# Fitting a helical minibinder to PemK

The starting design is an 88-residue minibinder that lays its second and third helices against strands and loops of the target, the growth inhibitor PemK from Micromonosporaceae. All structures and binding outcomes here are predictions, with no experimental measurements behind them.

Target sequence: MRRGEVWTASRFGHDRKVVIVGHDAITRQRKAVLVVPISEVMPPGLVEPTVSDSEGTVLGVAQVPRVGEISKEGLKAHAGMLASTSVEKINMALRSTLDL

Starting binder sequence: HYYKKKAAKLYKSFLNSLEKLLKKAEKDPKNAEKYAKQAIKAYDKAMKKAKEIAAKDPSLANFPYMIEELYEAFLMKFEAIVEEYLAQ

Structure prediction before any mutation:
């Protein structure tokens, strides 16, 4: 599990795509991982960018203000990588959301 | 307007279904998987209809997101019920 990976997270059988945004060293050492959920129906906003995978497929809107921790056991399937440009959009949105 | 009334009815109906499932889970958390499956079916049906409504009336383009928000709020409450049960 590394930063920029897209996973299918499952909560009681409900699947959502999430992107890992936590530092790789911290992710390695803990039972939980910091993620941003992706919505297929949310309109994009100032801190909620549209994101694509490395193959160019639009995944949806990254809900950066909803950044949070999920158990590694809740990540059921690896679903690819974000495009590097989409990772940078998330980086900028995180800085803005956190006033950094 | 016709589609705004349809959206309001769908929203209320879905919210009521989720509230009933939360009450069932509170009273009978050992069967949480059954209630979760019912919630997933209700969500899929509601979201399909919400997308159809939004396609017909552009002023309702955000309505599918409103349905998603209801379901996410349900999942937070549902997860808390199950976690409390499993901690005992």
């Amino acid at each position: 599990m590394r930063r920029g990976e897209v996973w299918t997270a499952s909560r009681f059988g409900h699947d959502r795509k999430v992107v890992i945004v936590g530092h790789d060293a911290i992710t390695r050492q803990r039972k939980a991982v910091l993620v941003v959920p992706i919505s297929e129906v949310m309109p994009p906003g100032l801190v909620e960018p549209t994101v694509s995978d490395s193959e160019g497929t639009v995944l949806g809107v990254a809900q950066v203000p909803r950044v949070g921790e999920i158990s590694k056991e809740g990540l059921k399937a690896h679903a690819g990588m974000l495009a590097s440009t989409s990772v940078e959009k998330i980086n900028m949105a995180l800085r803005s959301t956190l006033d950094l | 307007h016709y589609y705004k009334k349809k959206a309001a009815k769908l929203y209320k109906s879905f919210l009521n279904s989720l509230e009933k499932l939360l009450k069932k889970a509170e009273k009978d958390p050992k069967n949480a998987e059954k209630y979760a499956k019912q919630a997933i079916k209700a969500y899929d049906k509601a979201m399909k209809k919400a997308k159809e409504i939004a396609a017909k009336d552009p002023s309702l383009a955000n309505f599918p997101y409103m349905i998603e928000e209801l379901y996410e709020a349900f999942l937070m409450k549902f997860e808390a019920i199950v976690e409390e049960y499993l901690a005992q």

At one end of the interface, the binder's Met47, Pro64, Tyr65 and Glu68 gather around the target's Val41. At the other, the binder's Phe78, Glu79 and Val82 meet the target's Phe12. In between, binder Tyr43 and Tyr71 rest against target His14, while binder Glu72 and Glu79 pair with target arginines. Each round makes replacements in the parent, the best design so far.

## Round 1

Q: What does E72Y do in the binder's third helix?

A: It gives a poorer predicted binder, and the parent stays. Glu72 forms salt bridges with the target's Arg11 and Arg16, whereas the neutral tyrosine only leans against Arg16. A new bridge from binder Glu69 to target Arg66 apparently does not repay the loss in this setting.

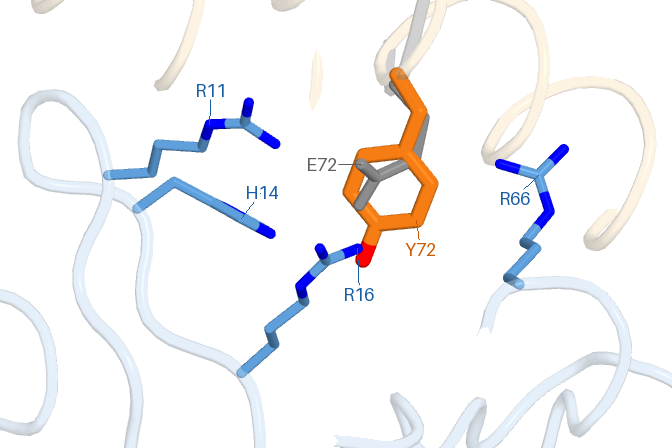
E72Y is shown near target Arg11, His14, Arg16 and Arg66, with the old side chain gray, the new one orange and target residues blue. These views use one predicted model apiece and draw its polar contacts as dashes; some don't hold up in repeat predictions, and the text doesn't count them.

## Round 2

Q: How does shortening an acidic side chain with E79D fare?

A: The variant is a poorer predicted binder and is dropped. Aspartate keeps the salt bridge to the target's Arg11 but gives up glutamate's contact with Phe12. Binder Val82 also leaves that ring and Glu72 loses its bridge to Arg11, although binder Ala36 now reaches Phe12. Glutamate's extra carbon probably lets it supply charge and packing together.

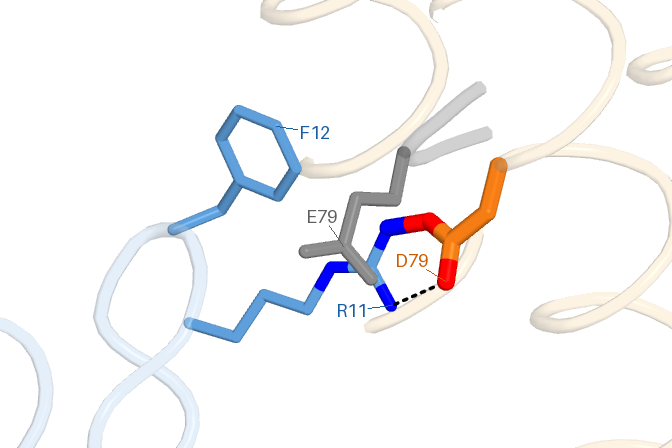
E79D is shown beside target Arg11 and Phe12.

## Round 3

Q: What comes of L75M, also in the third helix?

A: This is a better predicted binder and becomes the parent. Leucine touches the target's Arg11, while the longer, unbranched methionine reaches both Arg11 and Phe12. Binder Glu33, Ala36 and Lys37 also close around Phe12, though Ile40 loses touch with target Gly13. Fuller burial of the aromatic ring is a likely reason for the gain.

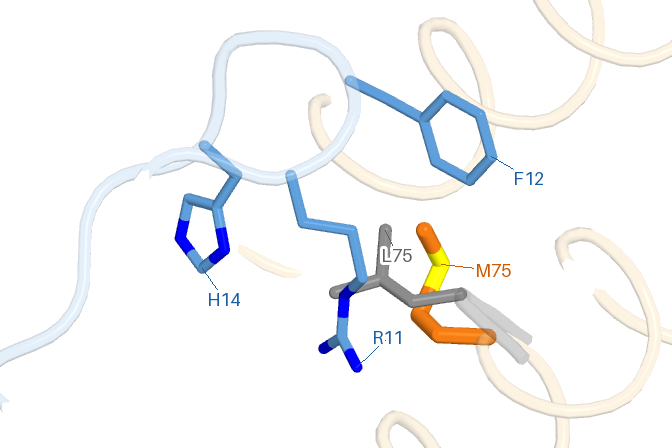
L75M is shown with target Arg11, Phe12 and His14.

## Round 4

Q: With Met75 in place, what does E72Y do?

A: The result is a poorer predicted binder, so Glu72 remains. Salt bridges to target Arg11 and Arg16 again give way to simple contact with Arg16. Binder Glu69 picks up target Arg66, but Met75 slips off Arg11. The lost charge pairing plausibly outweighs what the ring adds.

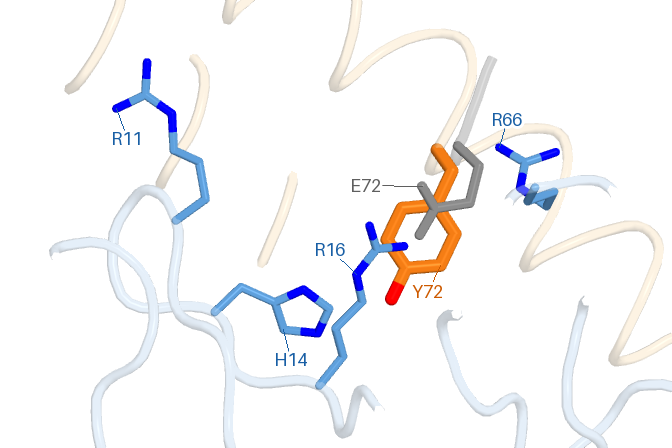
E72Y is shown among target Arg11, His14, Arg16 and Arg66.

## Round 5

Q: What happens when E33I puts a hydrophobic residue in the second helix?

A: Predicted binding is about the same, and the parent is kept. Isoleucine lies against target Phe12 just as glutamate does. Binder Met75 loses that ring while Asn62 gains contact with target Pro43, so the changes may cancel.

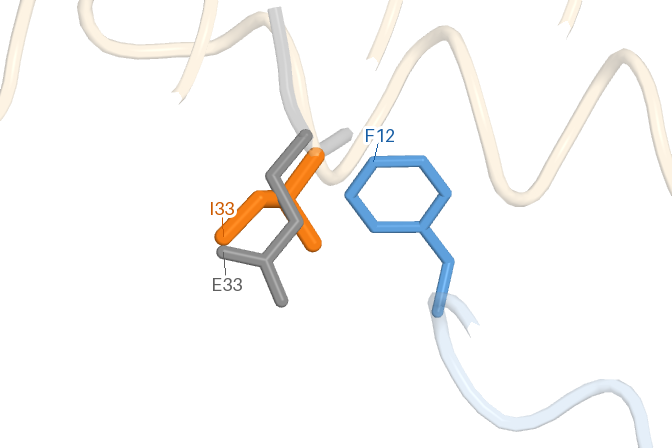
E33I is shown next to target Phe12.

## Round 6

Q: How do E68Y, E69A, F78D and E79M fare together?

A: They make a far poorer predicted binder and are discarded. The variant cannot be placed reliably on the target, so only the old contacts offer clues. In the parent, Glu68 hydrogen-bonds to target Ser39 and touches Val41, Glu69 grazes Arg66, Phe78 meets Phe12, and Glu79 bridges to Arg11 while touching Phe12. Disturbing both ends of the interface probably costs too much, but no single replacement can be blamed.

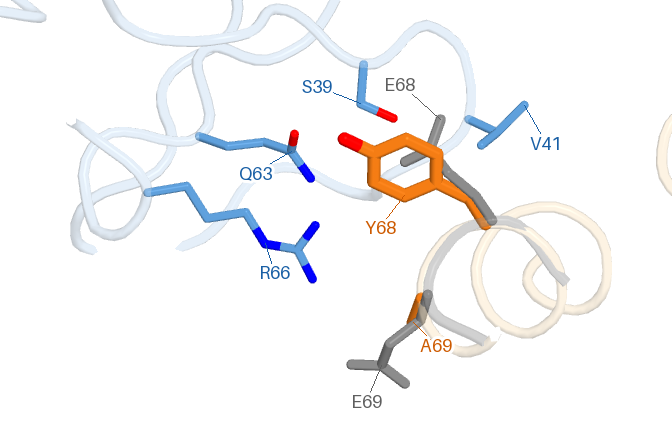
E68Y and E69A are laid onto the parent's pose, near target Ser39, Val41, Gln63 and Arg66.

## Round 7

Q: What is the effect of I40T in the second helix?

A: A better predicted binder results, and Thr40 is carried forward. In the parent, isoleucine touches target Phe12 and His14. The smaller threonine fits against Gly13 and His14 and hydrogen-bonds to the backbone of Phe12, which may explain the gain, since an exposed loop backbone offers polar partners.

Elsewhere, binder Glu72 trades its bridge with target Arg11 for one with Arg66. Binder Met75 also leaves Arg11, and Tyr71 loses a hydrogen bond to target His14.

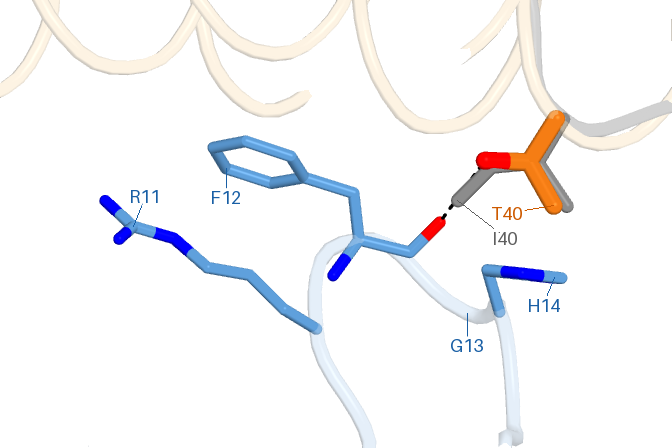
I40T is shown with target Arg11, Phe12, Gly13 and His14.

## Round 8

Q: What follows from combining T40I, Y65D, Y71K and M76K?

A: The combination is a far poorer predicted binder, and the parent stands. No dependable pose emerges. The replacements remove the hydroxyl of Thr40, the Tyr65 ring that covers target Val41, Met42 and Pro43, and the Tyr71 ring beside target His14; Met76 has no steady target contact. Charges seem ill suited to those packing sites, though the four effects cannot be separated.

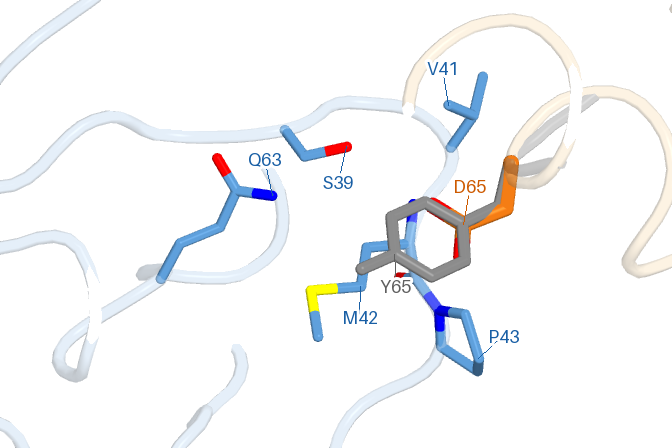
Y65D is laid onto the parent's pose, near target Ser39, Val41, Met42, Pro43 and Gln63.

## Round 9

Q: What does E72Y do in a parent carrying Thr40 and Met75?

A: Here it yields a better predicted binder, the new parent. Glutamate's bridges to target Arg16 and Arg66 go, but tyrosine lies against His14 and Arg16 and hydrogen-bonds to His14. Binder Glu33 gains a bridge to target Arg11 and Met75 gains contact with Phe12, while Glu79 loses its packing against Arg11.

The same replacement hurts in rounds 1 and 4, and only Thr40 distinguishes this parent from that of round 4. Threonine may let the target loop settle so that tyrosine reaches His14, and Glu72 no longer has an Arg11 bridge to lose.

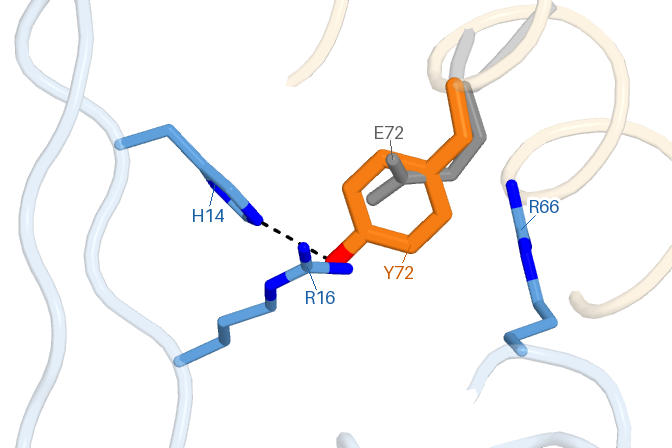
E72Y is shown with target His14, Arg16 and Arg66.

## Round 10

Q: Where do E33D, K37N, Y71M and V82E leave the design?

A: It is neither a better nor a poorer predicted binder, and none of the four is kept. Asp33, Asn37 and Glu82 all still touch target Phe12, and Met71 still touches His14. The bridge to target Arg11 passes from binder position 33 to 82. Binder Tyr72 loses its hold on His14 and Arg16, perhaps offset by Met75 reaching Arg11 and His14 and by Glu69 pairing with Arg66.

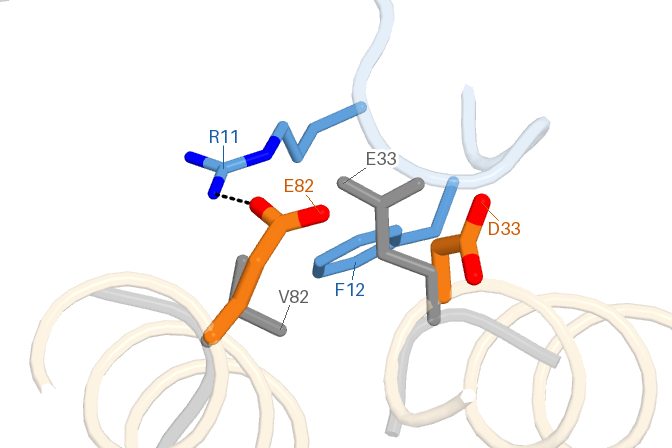
V82E and E33D are shown beside target Arg11 and Phe12.

## Round 11

Q: What does removing a positive charge with K51Q do?

A: Predicted binding is essentially unchanged, so Lys51 stays. Both side chains merely brush target Val41 from the second helix, which suggests that this position contributes little.

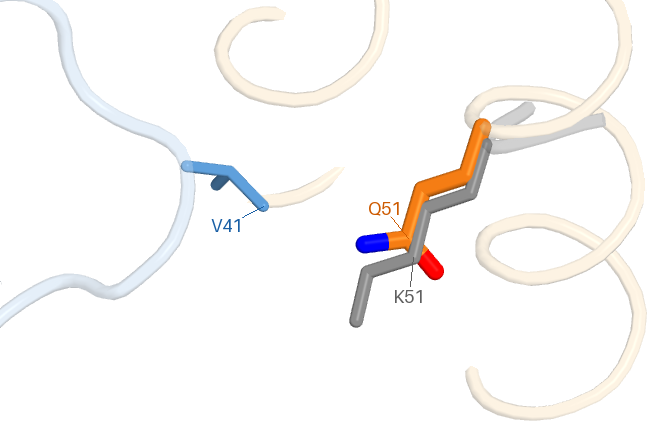
K51Q is shown near target Val41.

## Round 12

Q: How does the design respond when Y72F removes a hydroxyl?

A: It is a comparable predicted binder, and Tyr72 is retained. Phenylalanine loses the hydrogen bond to target His14 but still lies against His14 and Arg16. Binder Glu69 gains a bridge to target Arg66 as Met75 leaves Phe12. The hydrogen bond appears dispensable.

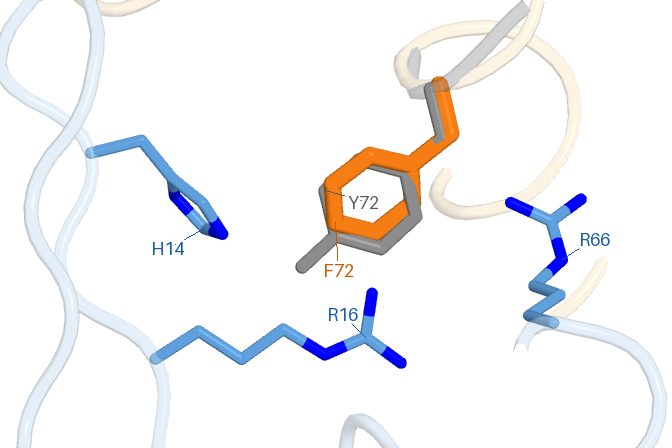
Y72F is shown with target His14, Arg16 and Arg66.

## Round 13

Q: What do H1N, K20N, Y65W and Y71F do as a set?

A: They produce a better predicted binder, and all four enter the parent. Trp65 covers target Val41, Met42 and Pro43 as tyrosine does, and Phe71 keeps the contact with His14. Binder positions 1 and 20 have no steady target contact before or after, while Glu69 gains a bridge to target Arg66. The broader tryptophan may bury more hydrophobic surface, but no replacement is isolated, so the credit belongs to the set.

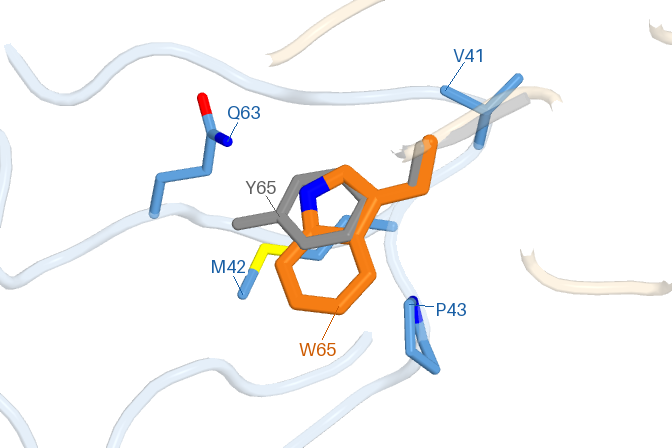
Y65W is shown against target Val41, Met42, Pro43 and Gln63.

## Round 14

Q: What comes of K37M in the second helix?

A: The variant is about level with the parent as a predicted binder and is set aside. Lysine and methionine both rest on target Phe12, so a chain of carbons seems to serve with or without the charge.

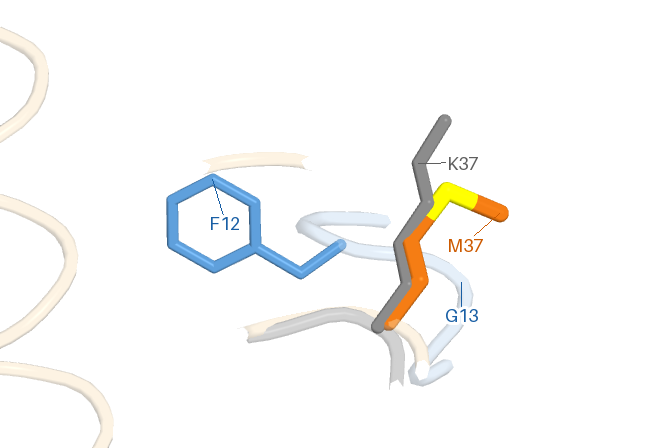
K37M is shown beside target Phe12 and Gly13.

## Round 15

Q: How does a smaller ring fare in W65F?

A: Predicted binding holds about steady, and Trp65 stays. Phenylalanine reaches the same target residues, Val41, Met42 and Pro43. This patch seems content with either ring, which cautions against crediting round 13 to tryptophan's size.

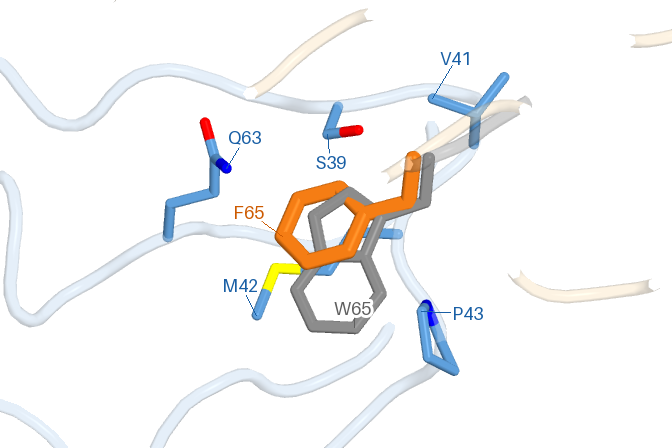
W65F is shown with target Ser39, Val41, Met42, Pro43 and Gln63.

## Round 16

Q: What does N62R do near the start of the third helix?

A: It makes a similar predicted binder and is not adopted. Asparagine only skims target Pro43, whereas the longer arginine settles against it. Added contact at this edge apparently counts for little.

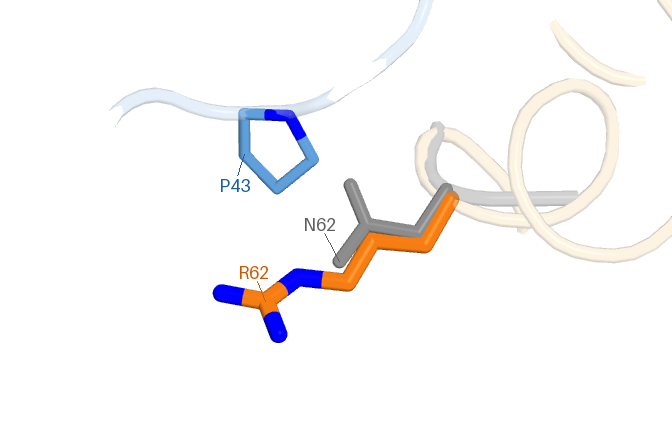
N62R is shown next to target Pro43.

## Round 17

Q: What is the joint effect of E33Q, A36T, K37L and E79R?

A: This variant is a far poorer predicted binder, so the parent remains. Its position on the target is uncertain. In the parent, all four residues touch target Phe12, and Glu33 and Glu79 also bridge to Arg11. Removing both acids and adding a positive charge could repel Arg11, and the branched side chains could crowd Phe12, but their separate shares are unknown.

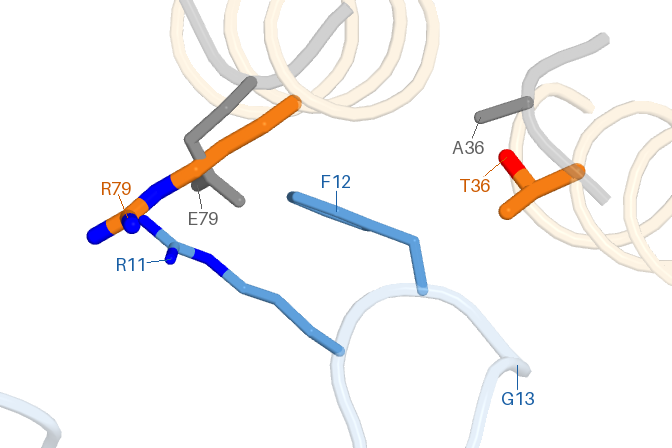
E79R and A36T are shown with target Arg11, Phe12 and Gly13.

## Round 18

Q: What happens with Y72H?

A: It is much the same as a predicted binder, and Tyr72 stays. Tyrosine touches and hydrogen-bonds to target His14, whereas histidine lies against Arg66 instead. Binder Glu33 also loses its bridge to target Arg11. The contacts do not explain why these losses are tolerated.

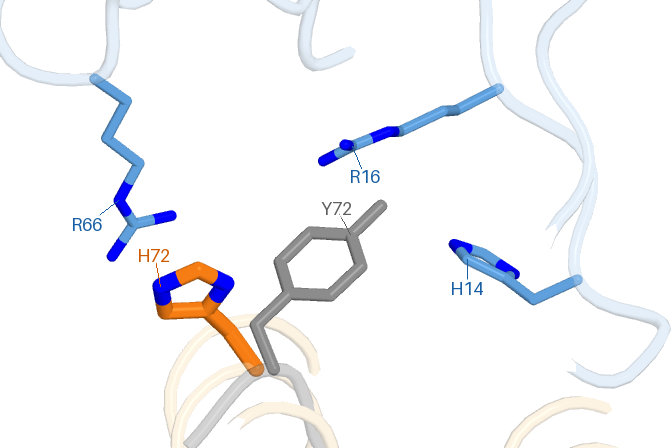
Y72H is shown with target His14, Arg16 and Arg66.

## The resulting design

The best design is the parent from round 13, a far better predicted binder than the start, with a confidently modelled interface. It carries H1N, K20N, I40T, Y65W, Y71F, E72Y and L75M.

Final binder sequence: NYYKKKAAKLYKSFLNSLENLLKKAEKDPKNAEKYAKQATKAYDKAMKKAKEIAAKDPSLANFPWMIEELFYAFMMKFEAIVEEYLAQ

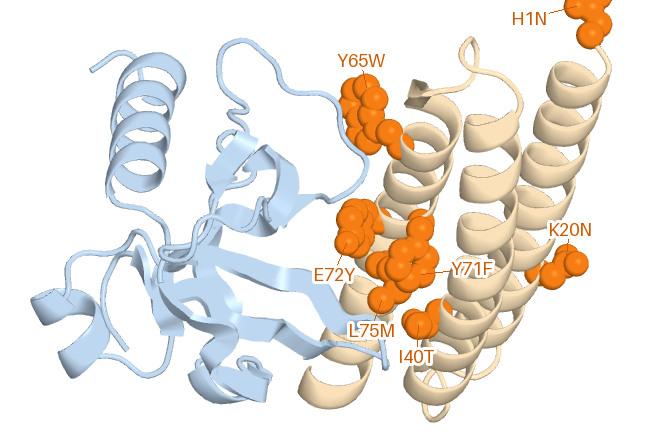
The whole final complex is shown with the target pale blue, the binder pale orange and the side chains that differ from the start as orange spheres.

## What this target wants from a binder

The predictions favor enclosing the target's Phe12 with binder positions 33, 36, 37, 75, 79 and 82, with flexible methionine preferred to leucine at 75. The neighboring target Arg11 calls for acidic partners, and glutamate suits binder position 79 better than aspartate. Positions 33 and 37 accept varied side chains.

In the middle, the predictions favor threonine at binder position 40, bonded to the target's loop backbone, and rings at 43, 71 and 72 around target His14. Tyrosine at 72 helps only once Thr40 is present, and phenylalanine or histidine then does about as well. At the far end, the favored designs lay an aromatic residue at 65 over target Val41, Met42 and Pro43, supported by binder Met47 and Pro64, with Glu68 bonded to target Ser39 and Glu69 paired with Arg66.

The predictions disfavor combinations that strip acids from around target Arg11 or put charges in place of the binder's interface rings, although those warnings come from replacements made in groups. Single changes at the rim, at binder positions 51 and 62, leave predicted binding about where it is.